# Mutations in a nanobody modelled against excinuclease ABC subunit C

The binder covers a surface of bacterial excinuclease ABC subunit C formed by a loop near the start of the chain, the neighbouring strands and the C-terminal residue. All structures and binding effects described here come from calculation rather than experiment.

Target sequence: MQYVYILQSLKFPEKYYIGCTHDVEARLKRHNDEPNSSGSRHTANYGPWKIVNVFGFEDADKAFAFERYLKTGSGRAFCKRHF

Starting nanobody: EVQLVESGGGLVQAGGSLRLSCVASGITLSSNALAWYRQPPGNERDWVATIYGSNAYYADSVKGRFTVSRDNAKNTLYLQMNSLEPEDTATYYCWDFSNKIWGQGTLVTVSS

In silico complex, binder last:
Amino acid sequence: MQYVYILQSLKFPEKYYIGCTHDVEARLKRHNDEPNSSGSRHTANYGPWKIVNVFGFEDADKAFAFERYLKTGSGRAFCKRHF
Amino acid sequence: EVQLVESGGGLVQAGGSLRLSCVASGITLSSNALAWYRQPPGNERDWVATIYGSNAYYADSVKGRFTVSRDNAKNTLYLQMNSLEPEDTATYYCWDFSNKIWGQGTLVTVSS
């Protein structure tokens, strides 16, 4: 299973992050406990984070495509409406 | 119908302590992330602390002096503020991440 996850900053409630991983719990723990190791300046600058939603995919290519979609204008509109 | 109400603010001398409360009505506080923010006079609202699950997170400026906690039975979020300094003077707000609501605020004034 590959997961697309949406995070919200616990410091700046208007800041969100979208990522993809096979282990959401481990990735969230790394974002919050080791922010400089998360591989993103955005996740380091706006941590710590909470989970908003998680989407599971058996097909990893569909997970990656969905992650890209959520980062578009249409994807942002979808997230604003539903989360 | 859904409200957060802060209380416990007031005038305190530097070095003193206060405990702020944020009582929720129309919602249950136990299920999510809750936070304290503060707005110093004439300035923008700043993050103070967040409780999320069993973890608490603090702004560097308050770490070691402030403690965030909650009492789920009383549906109440707390902020224990120790070693207060004049720069802690602000209106303090609680925030519920799930319901996306702010409280009305409680004023803390720390005199030198």

Nanobody numbering is sequential. In the starting model, binder residues W47, T50, Y52, Y57 and F97 gather around the target's loop residues L10 and K11, while A33, Y52 and F97 touch its strand residue K50. Binder Y37 and W95 meet target P13, and binder K100 hydrogen-bonds to the backbone of target F83. Each mutant is made from, and compared with, the incumbent, the best design so far.

## T50→V and Y57→E

The T50→V, Y57→E mutant is predicted to bind far less strongly than the starting design, and cannot be placed reliably on the target. Both CDR2 residues originally touch target L10, with T50 bonding to its backbone and Y57 also reaching target P48. Valine lacks the hydroxyl and glutamate brings charge to a nonpolar patch, so either could be responsible.

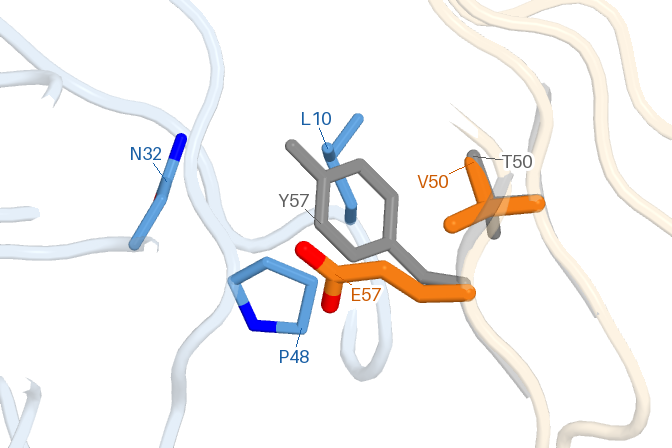
T50→V and Y57→E, overlaid on the earlier pose near target L10, N32 and P48, with old side chains gray, new ones orange and target residues blue. Dashes in these pictures mark polar contacts in a single prediction; the text counts only contacts that most of the models share.

## Y52→F

The Y52→F form is expected to grip the target about as tightly as the incumbent, which is retained. In CDR2, Y52 lies against target L10 and K50 and hydrogen-bonds to the backbone of target I51. Phenylalanine keeps only the K50 contact, suggesting that the ring suffices in this background.

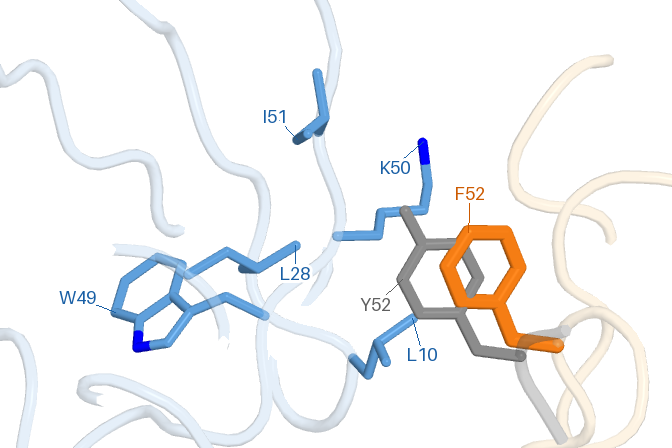
Y52→F with target L10, K50 and I51.

## F97→L

With F97→L, the modelled binder may well bind much less avidly, and no dependable pose emerges. F97, in CDR3, spans target Q8, L10, P13 and K50. The smaller, branched leucine probably cannot reproduce the fit of a flat ring among them.

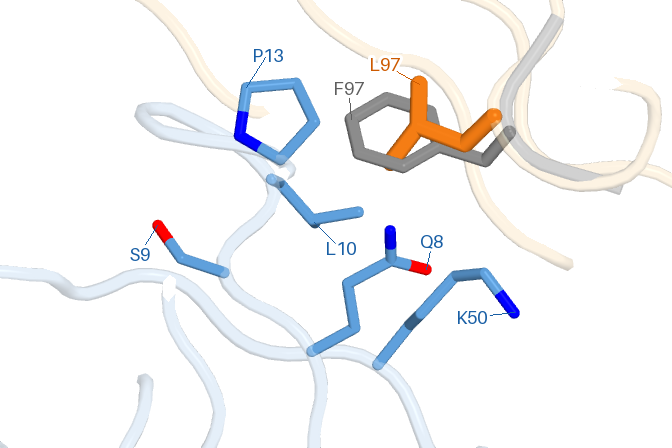
F97→L with target Q8, L10, P13 and K50.

## Y57→W

Y57→W is predicted to render the binder more potent at binding, and this mutant becomes the incumbent. Tryptophan touches target L10 and P48, as tyrosine did, and its broader ring may cover these nonpolar side chains more fully. The gain comes even though binder Y52 loses its hydrogen bond to target I51.

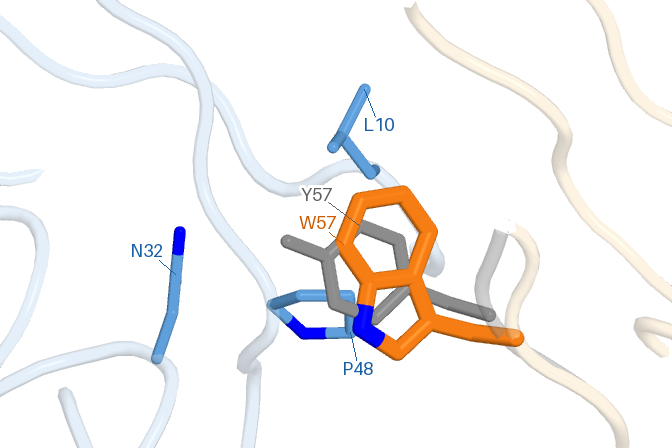
Y57→W with target L10, N32 and P48.

## W95→L

Upon W95→L, the complex is computed to form about as readily, and the incumbent keeps W95. Either side chain at this CDR3 position rests on target P13, so a modest hydrophobic group seems enough to meet the proline.

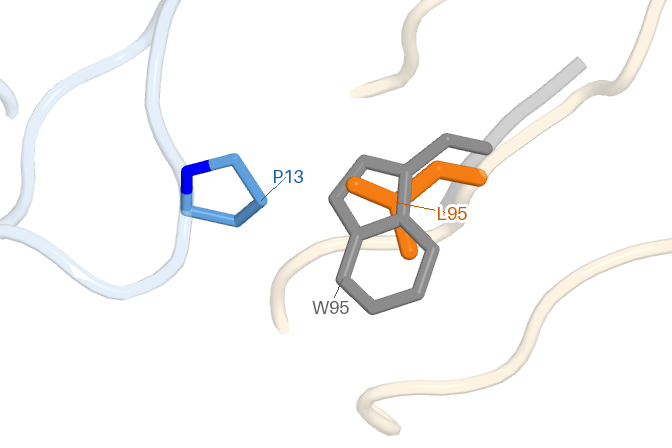
W95→L with target P13.

## T50→R and K100→R

In silico, T50→R with K100→R should sharply lower affinity, and the binding mode becomes uncertain. Binder T50 bonds to the backbone of target L10, whereas K100, in CDR3, only grazes target Y16 and F83 in the incumbent. A long, charged arginine beside L10 is the likelier cause, though the mutations are not separated.

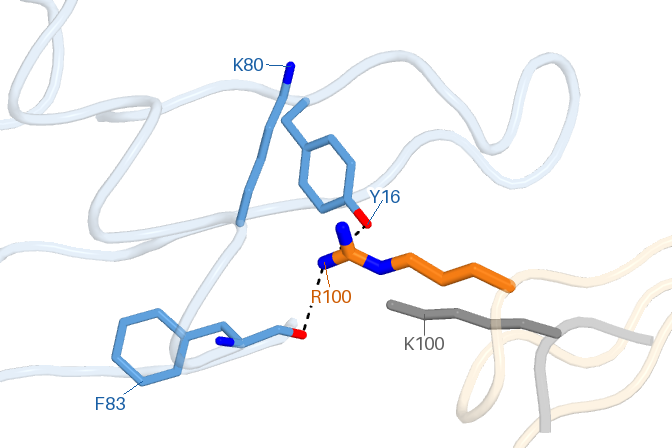
K100→R with target Y16, K80 and F83.

## Y52→R

For Y52→R, predicted binding is far weaker than the incumbent's, with no credible pose. The tyrosine ring lies against target L10 and K50. Arginine presumably fits that surface poorly, and would set a positive charge beside the lysine.

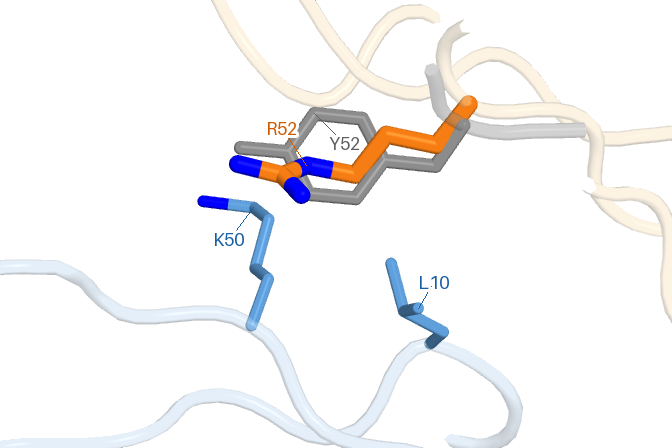
Y52→R with target L10 and K50.

## F97→R

The F97→R form is expected to hold the target much less tightly, and finds no settled position on it. A flexible cation replaces the ring that contacts target Q8, L10, P13 and K50, probably a poor match for both the nonpolar residues and the lysine.

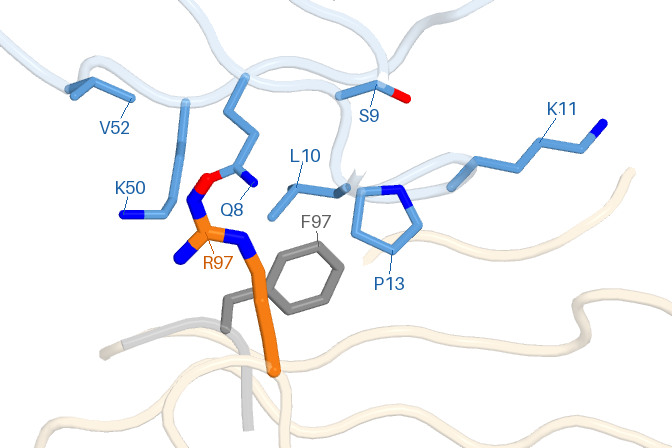
F97→R with target Q8, L10, P13 and K50.

## F97→Y

With F97→Y, the binder may well attach far less avidly in the model, which again yields no reliable pose. Only a hydroxyl is added, so aromaticity alone appears insufficient. The space among target Q8, L10, P13 and K50 may offer that group neither room nor a partner.

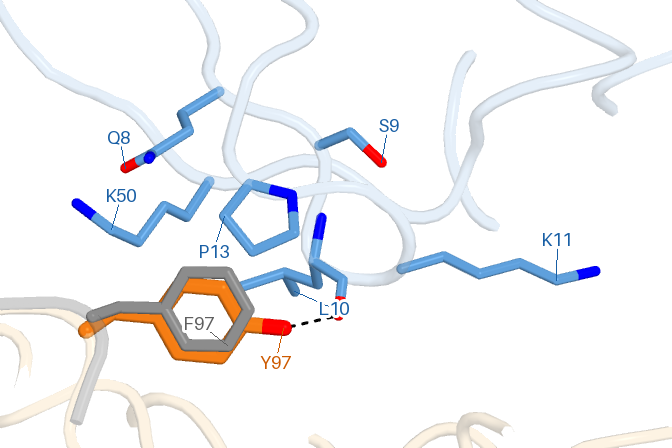
F97→Y with target Q8, L10, P13 and K50.

## Y52→E and K100→M

Y52→E with K100→M is predicted to make the binder much less potent, leaving its placement unresolved. Glutamate might be thought to pair with target K50, but it gives up the ring that covers both K50 and L10. Binder K100 has only marginal contacts to lose, so suspicion falls mainly on position 52.

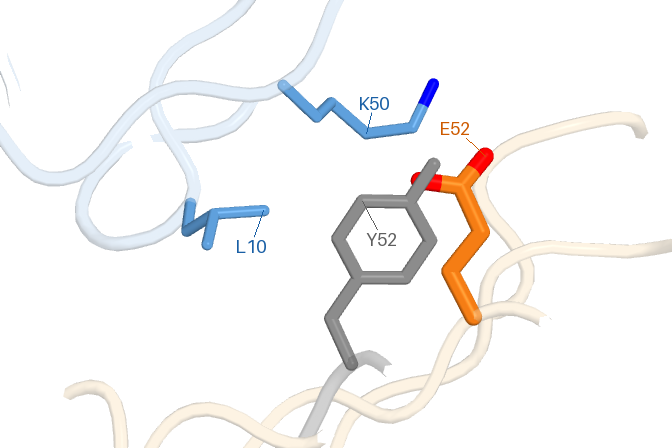
Y52→E with target L10 and K50.

## T50→M

Upon T50→M, the complex is computed to form far less readily, and has no trustworthy pose. Methionine is longer than threonine and has no hydroxyl to offer the backbone of target L10. Added hydrophobic surface apparently does not compensate.

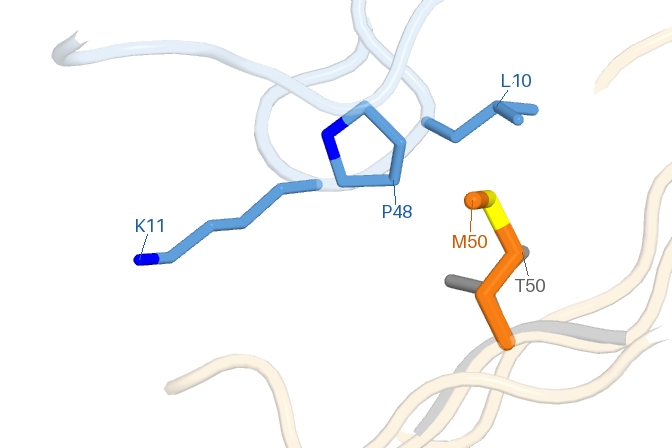
T50→M, overlaid on the earlier pose, with target L10, K11 and P48.

## T50→Y and Y52→E

In silico, T50→Y with Y52→E should lower affinity, although a pose is obtained. Binder Y50 forgoes the backbone bond but touches target L10 and K50, perhaps standing in for the lost ring, while E52 makes no lasting contact. Elsewhere, binder Y37 shifts its hydrogen bond from target K11 to L10, and both Y37 and W47 settle against L10. Binder A33 leaves target K50, and W57 leaves L10.

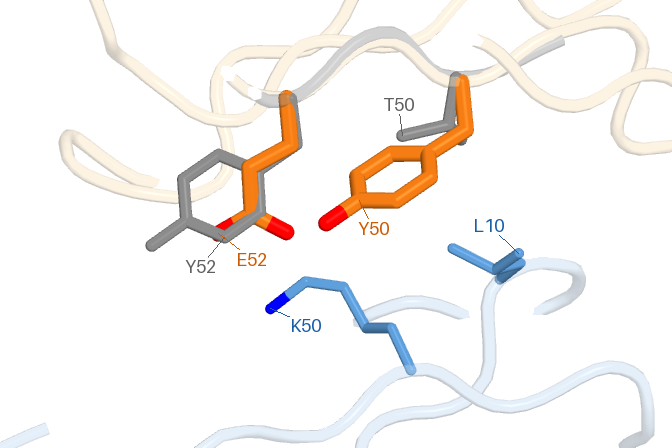
T50→Y and Y52→E with target L10 and K50, the old binder overlaid on the new pose.

## Y52→W and W57→Y

The Y52→W, W57→Y mutant is predicted to bind less strongly than the incumbent. Binder W52 keeps target K50 but exchanges L10 for the helix residue L28, while Y57 still touches L10 and P48. The return to tyrosine undoes an earlier gain, so the effect of W52 itself is unclear.

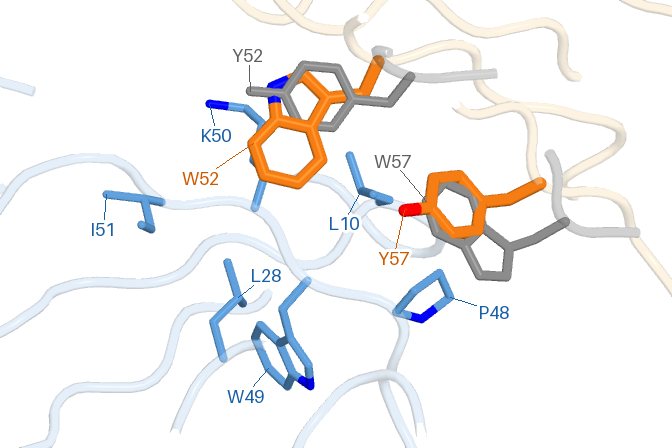
Y52→W and W57→Y with target L10, L28, P48 and K50.

## A33→F and F97→G

The A33→F, F97→G form is expected to grip far less tightly, and its pose is undetermined. Glycine removes the side chain spanning target Q8, L10, P13 and K50. A ring at CDR1 position 33, where alanine touches K50, does not rescue binding and could itself crowd the site.

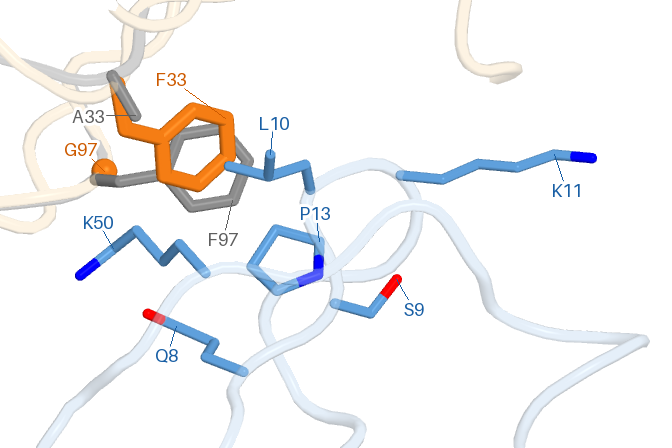
A33→F and F97→G, overlaid on the earlier pose, with target Q8, L10, P13 and K50.

## Y52→Q and K100→I

With Y52→Q and K100→I, modelled binding may well be much less avid, and no convincing complex results. Glutamine is neutral, but likely too polar and flexible to replace a ring against target L10 and K50. The loss of binder K100's light touch on target Y16 and F83 may also contribute.

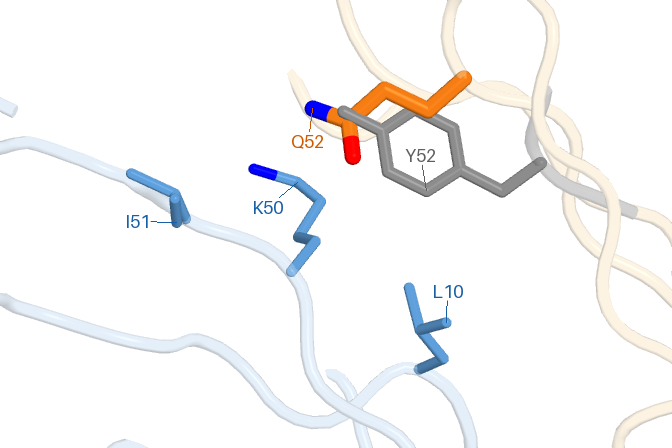
Y52→Q with target L10, K50 and I51.

## T50→S

T50→S is predicted to render the binder more potent, and is carried forward alongside W57. Serine retains both the contact with target L10 and the bond to its backbone, and binder Y52 regains its hydrogen bond to target I51. Shedding a methyl group while keeping the hydroxyl may let CDR2 seat more comfortably.

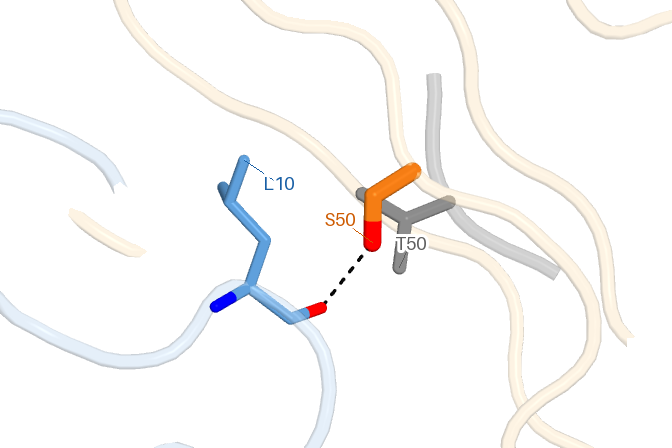
T50→S with target L10.

## Y52→I

Upon Y52→I, the complex is computed to form less readily than the incumbent's. Isoleucine still touches target L10 and K50 but cannot bond to the I51 backbone. Binder Y37 gains a hydrogen bond to L10, and W47 gains contacts with L10 and P48, yet these seem not to make up for the tyrosine.

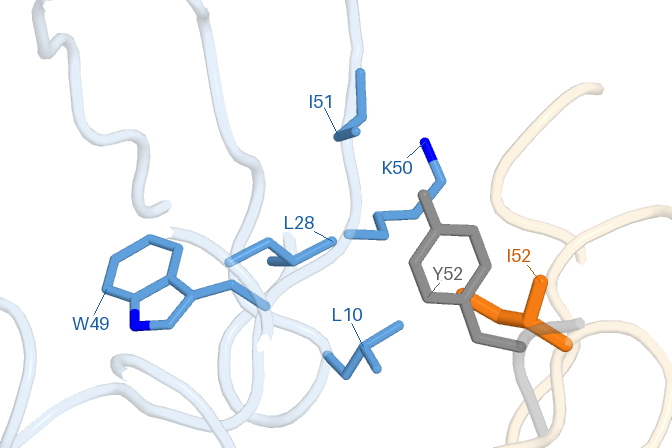
Y52→I with target L10, K50 and I51.

## G53→Y and S98→D

In silico, G53→Y with S98→D should raise affinity, and this mutant becomes the incumbent. Neither original residue contacts the target steadily, nor does the new Y53 in CDR2. D98, in CDR3, forms a salt bridge with target K50, and binder Y37 rests against target K11. The charge pair is the natural explanation, but neither mutation is tested alone.

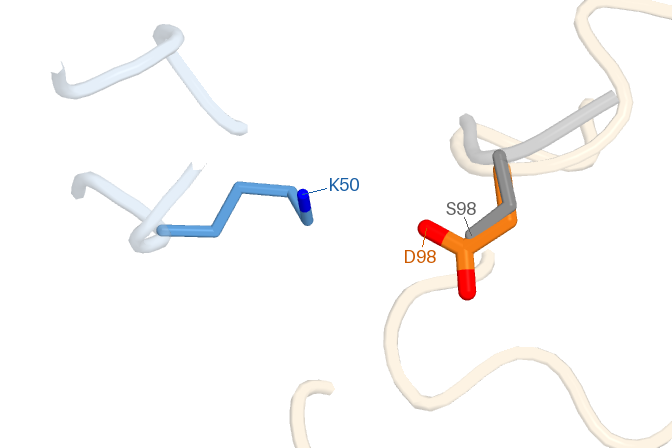
S98→D with target K50.

## Y52→F with S50, Y53, W57 and D98

In this background, Y52→F is predicted to bind far less strongly than the incumbent. As before, phenylalanine keeps target K50 and loses L10 and the I51 bond, but now the salt bridge from binder D98 to K50 also disappears. Tyrosine may help hold the arrangement that this bridge needs, which would explain why a once neutral mutation is now costly.

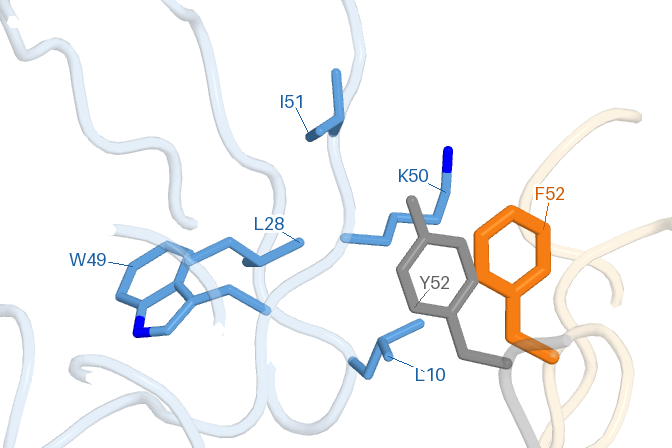
Y52→F with target L10, K50 and I51.

## The resulting design

The best design overall carries T50→S, G53→Y, Y57→W and S98→D. Its interface is modelled with confidence, and it is predicted to bind far better than the starting nanobody.

Final sequence: EVQLVESGGGLVQAGGSLRLSCVASGITLSSNALAWYRQPPGNERDWVASIYYSNAWYADSVKGRFTVSRDNAKNTLYLQMNSLEPEDTATYYCWDFDNKIWGQGTLVTVSS

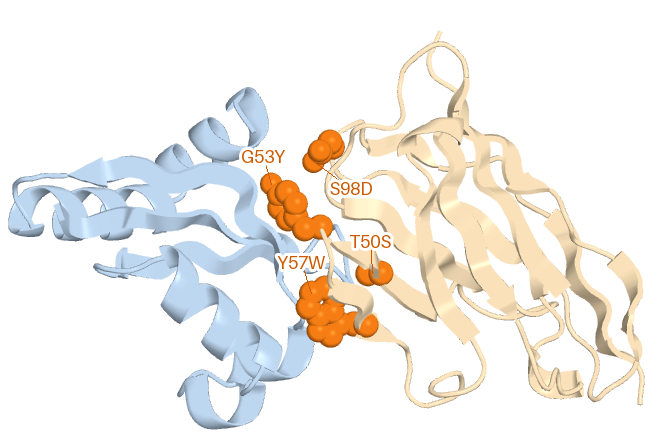
The whole final complex, with the target pale blue, the binder pale orange and side chains that differ from the start as orange spheres.

## What the target asks of a binder

The predictions favor enclosing target L10 and K50 with aromatic side chains while hydrogen-bonding to the nearby backbone. In the binder, this means phenylalanine at 97, tyrosine at 52 to reach the target's I51 backbone, and tryptophan at 57 over target L10, N32 and P48. Position 50 does best with serine, a small hydroxyl partner for the L10 backbone. Aspartate at 98, assessed only together with Y53, complements the charge of target K50.

Framework residues Y37 and W47, never mutated, bond to the backbone of target K11 and L10. Binder position 95 accepts tryptophan or leucine against target P13, and the importance of binder K100 remains unresolved.

The predictions argue against replacing binder F97, even with tyrosine, against large or hydroxyl-free side chains at 50, and against charged, amide or aliphatic residues at 52. Even phenylalanine at 52, tolerated at the start, is best avoided once the other mutations are in place.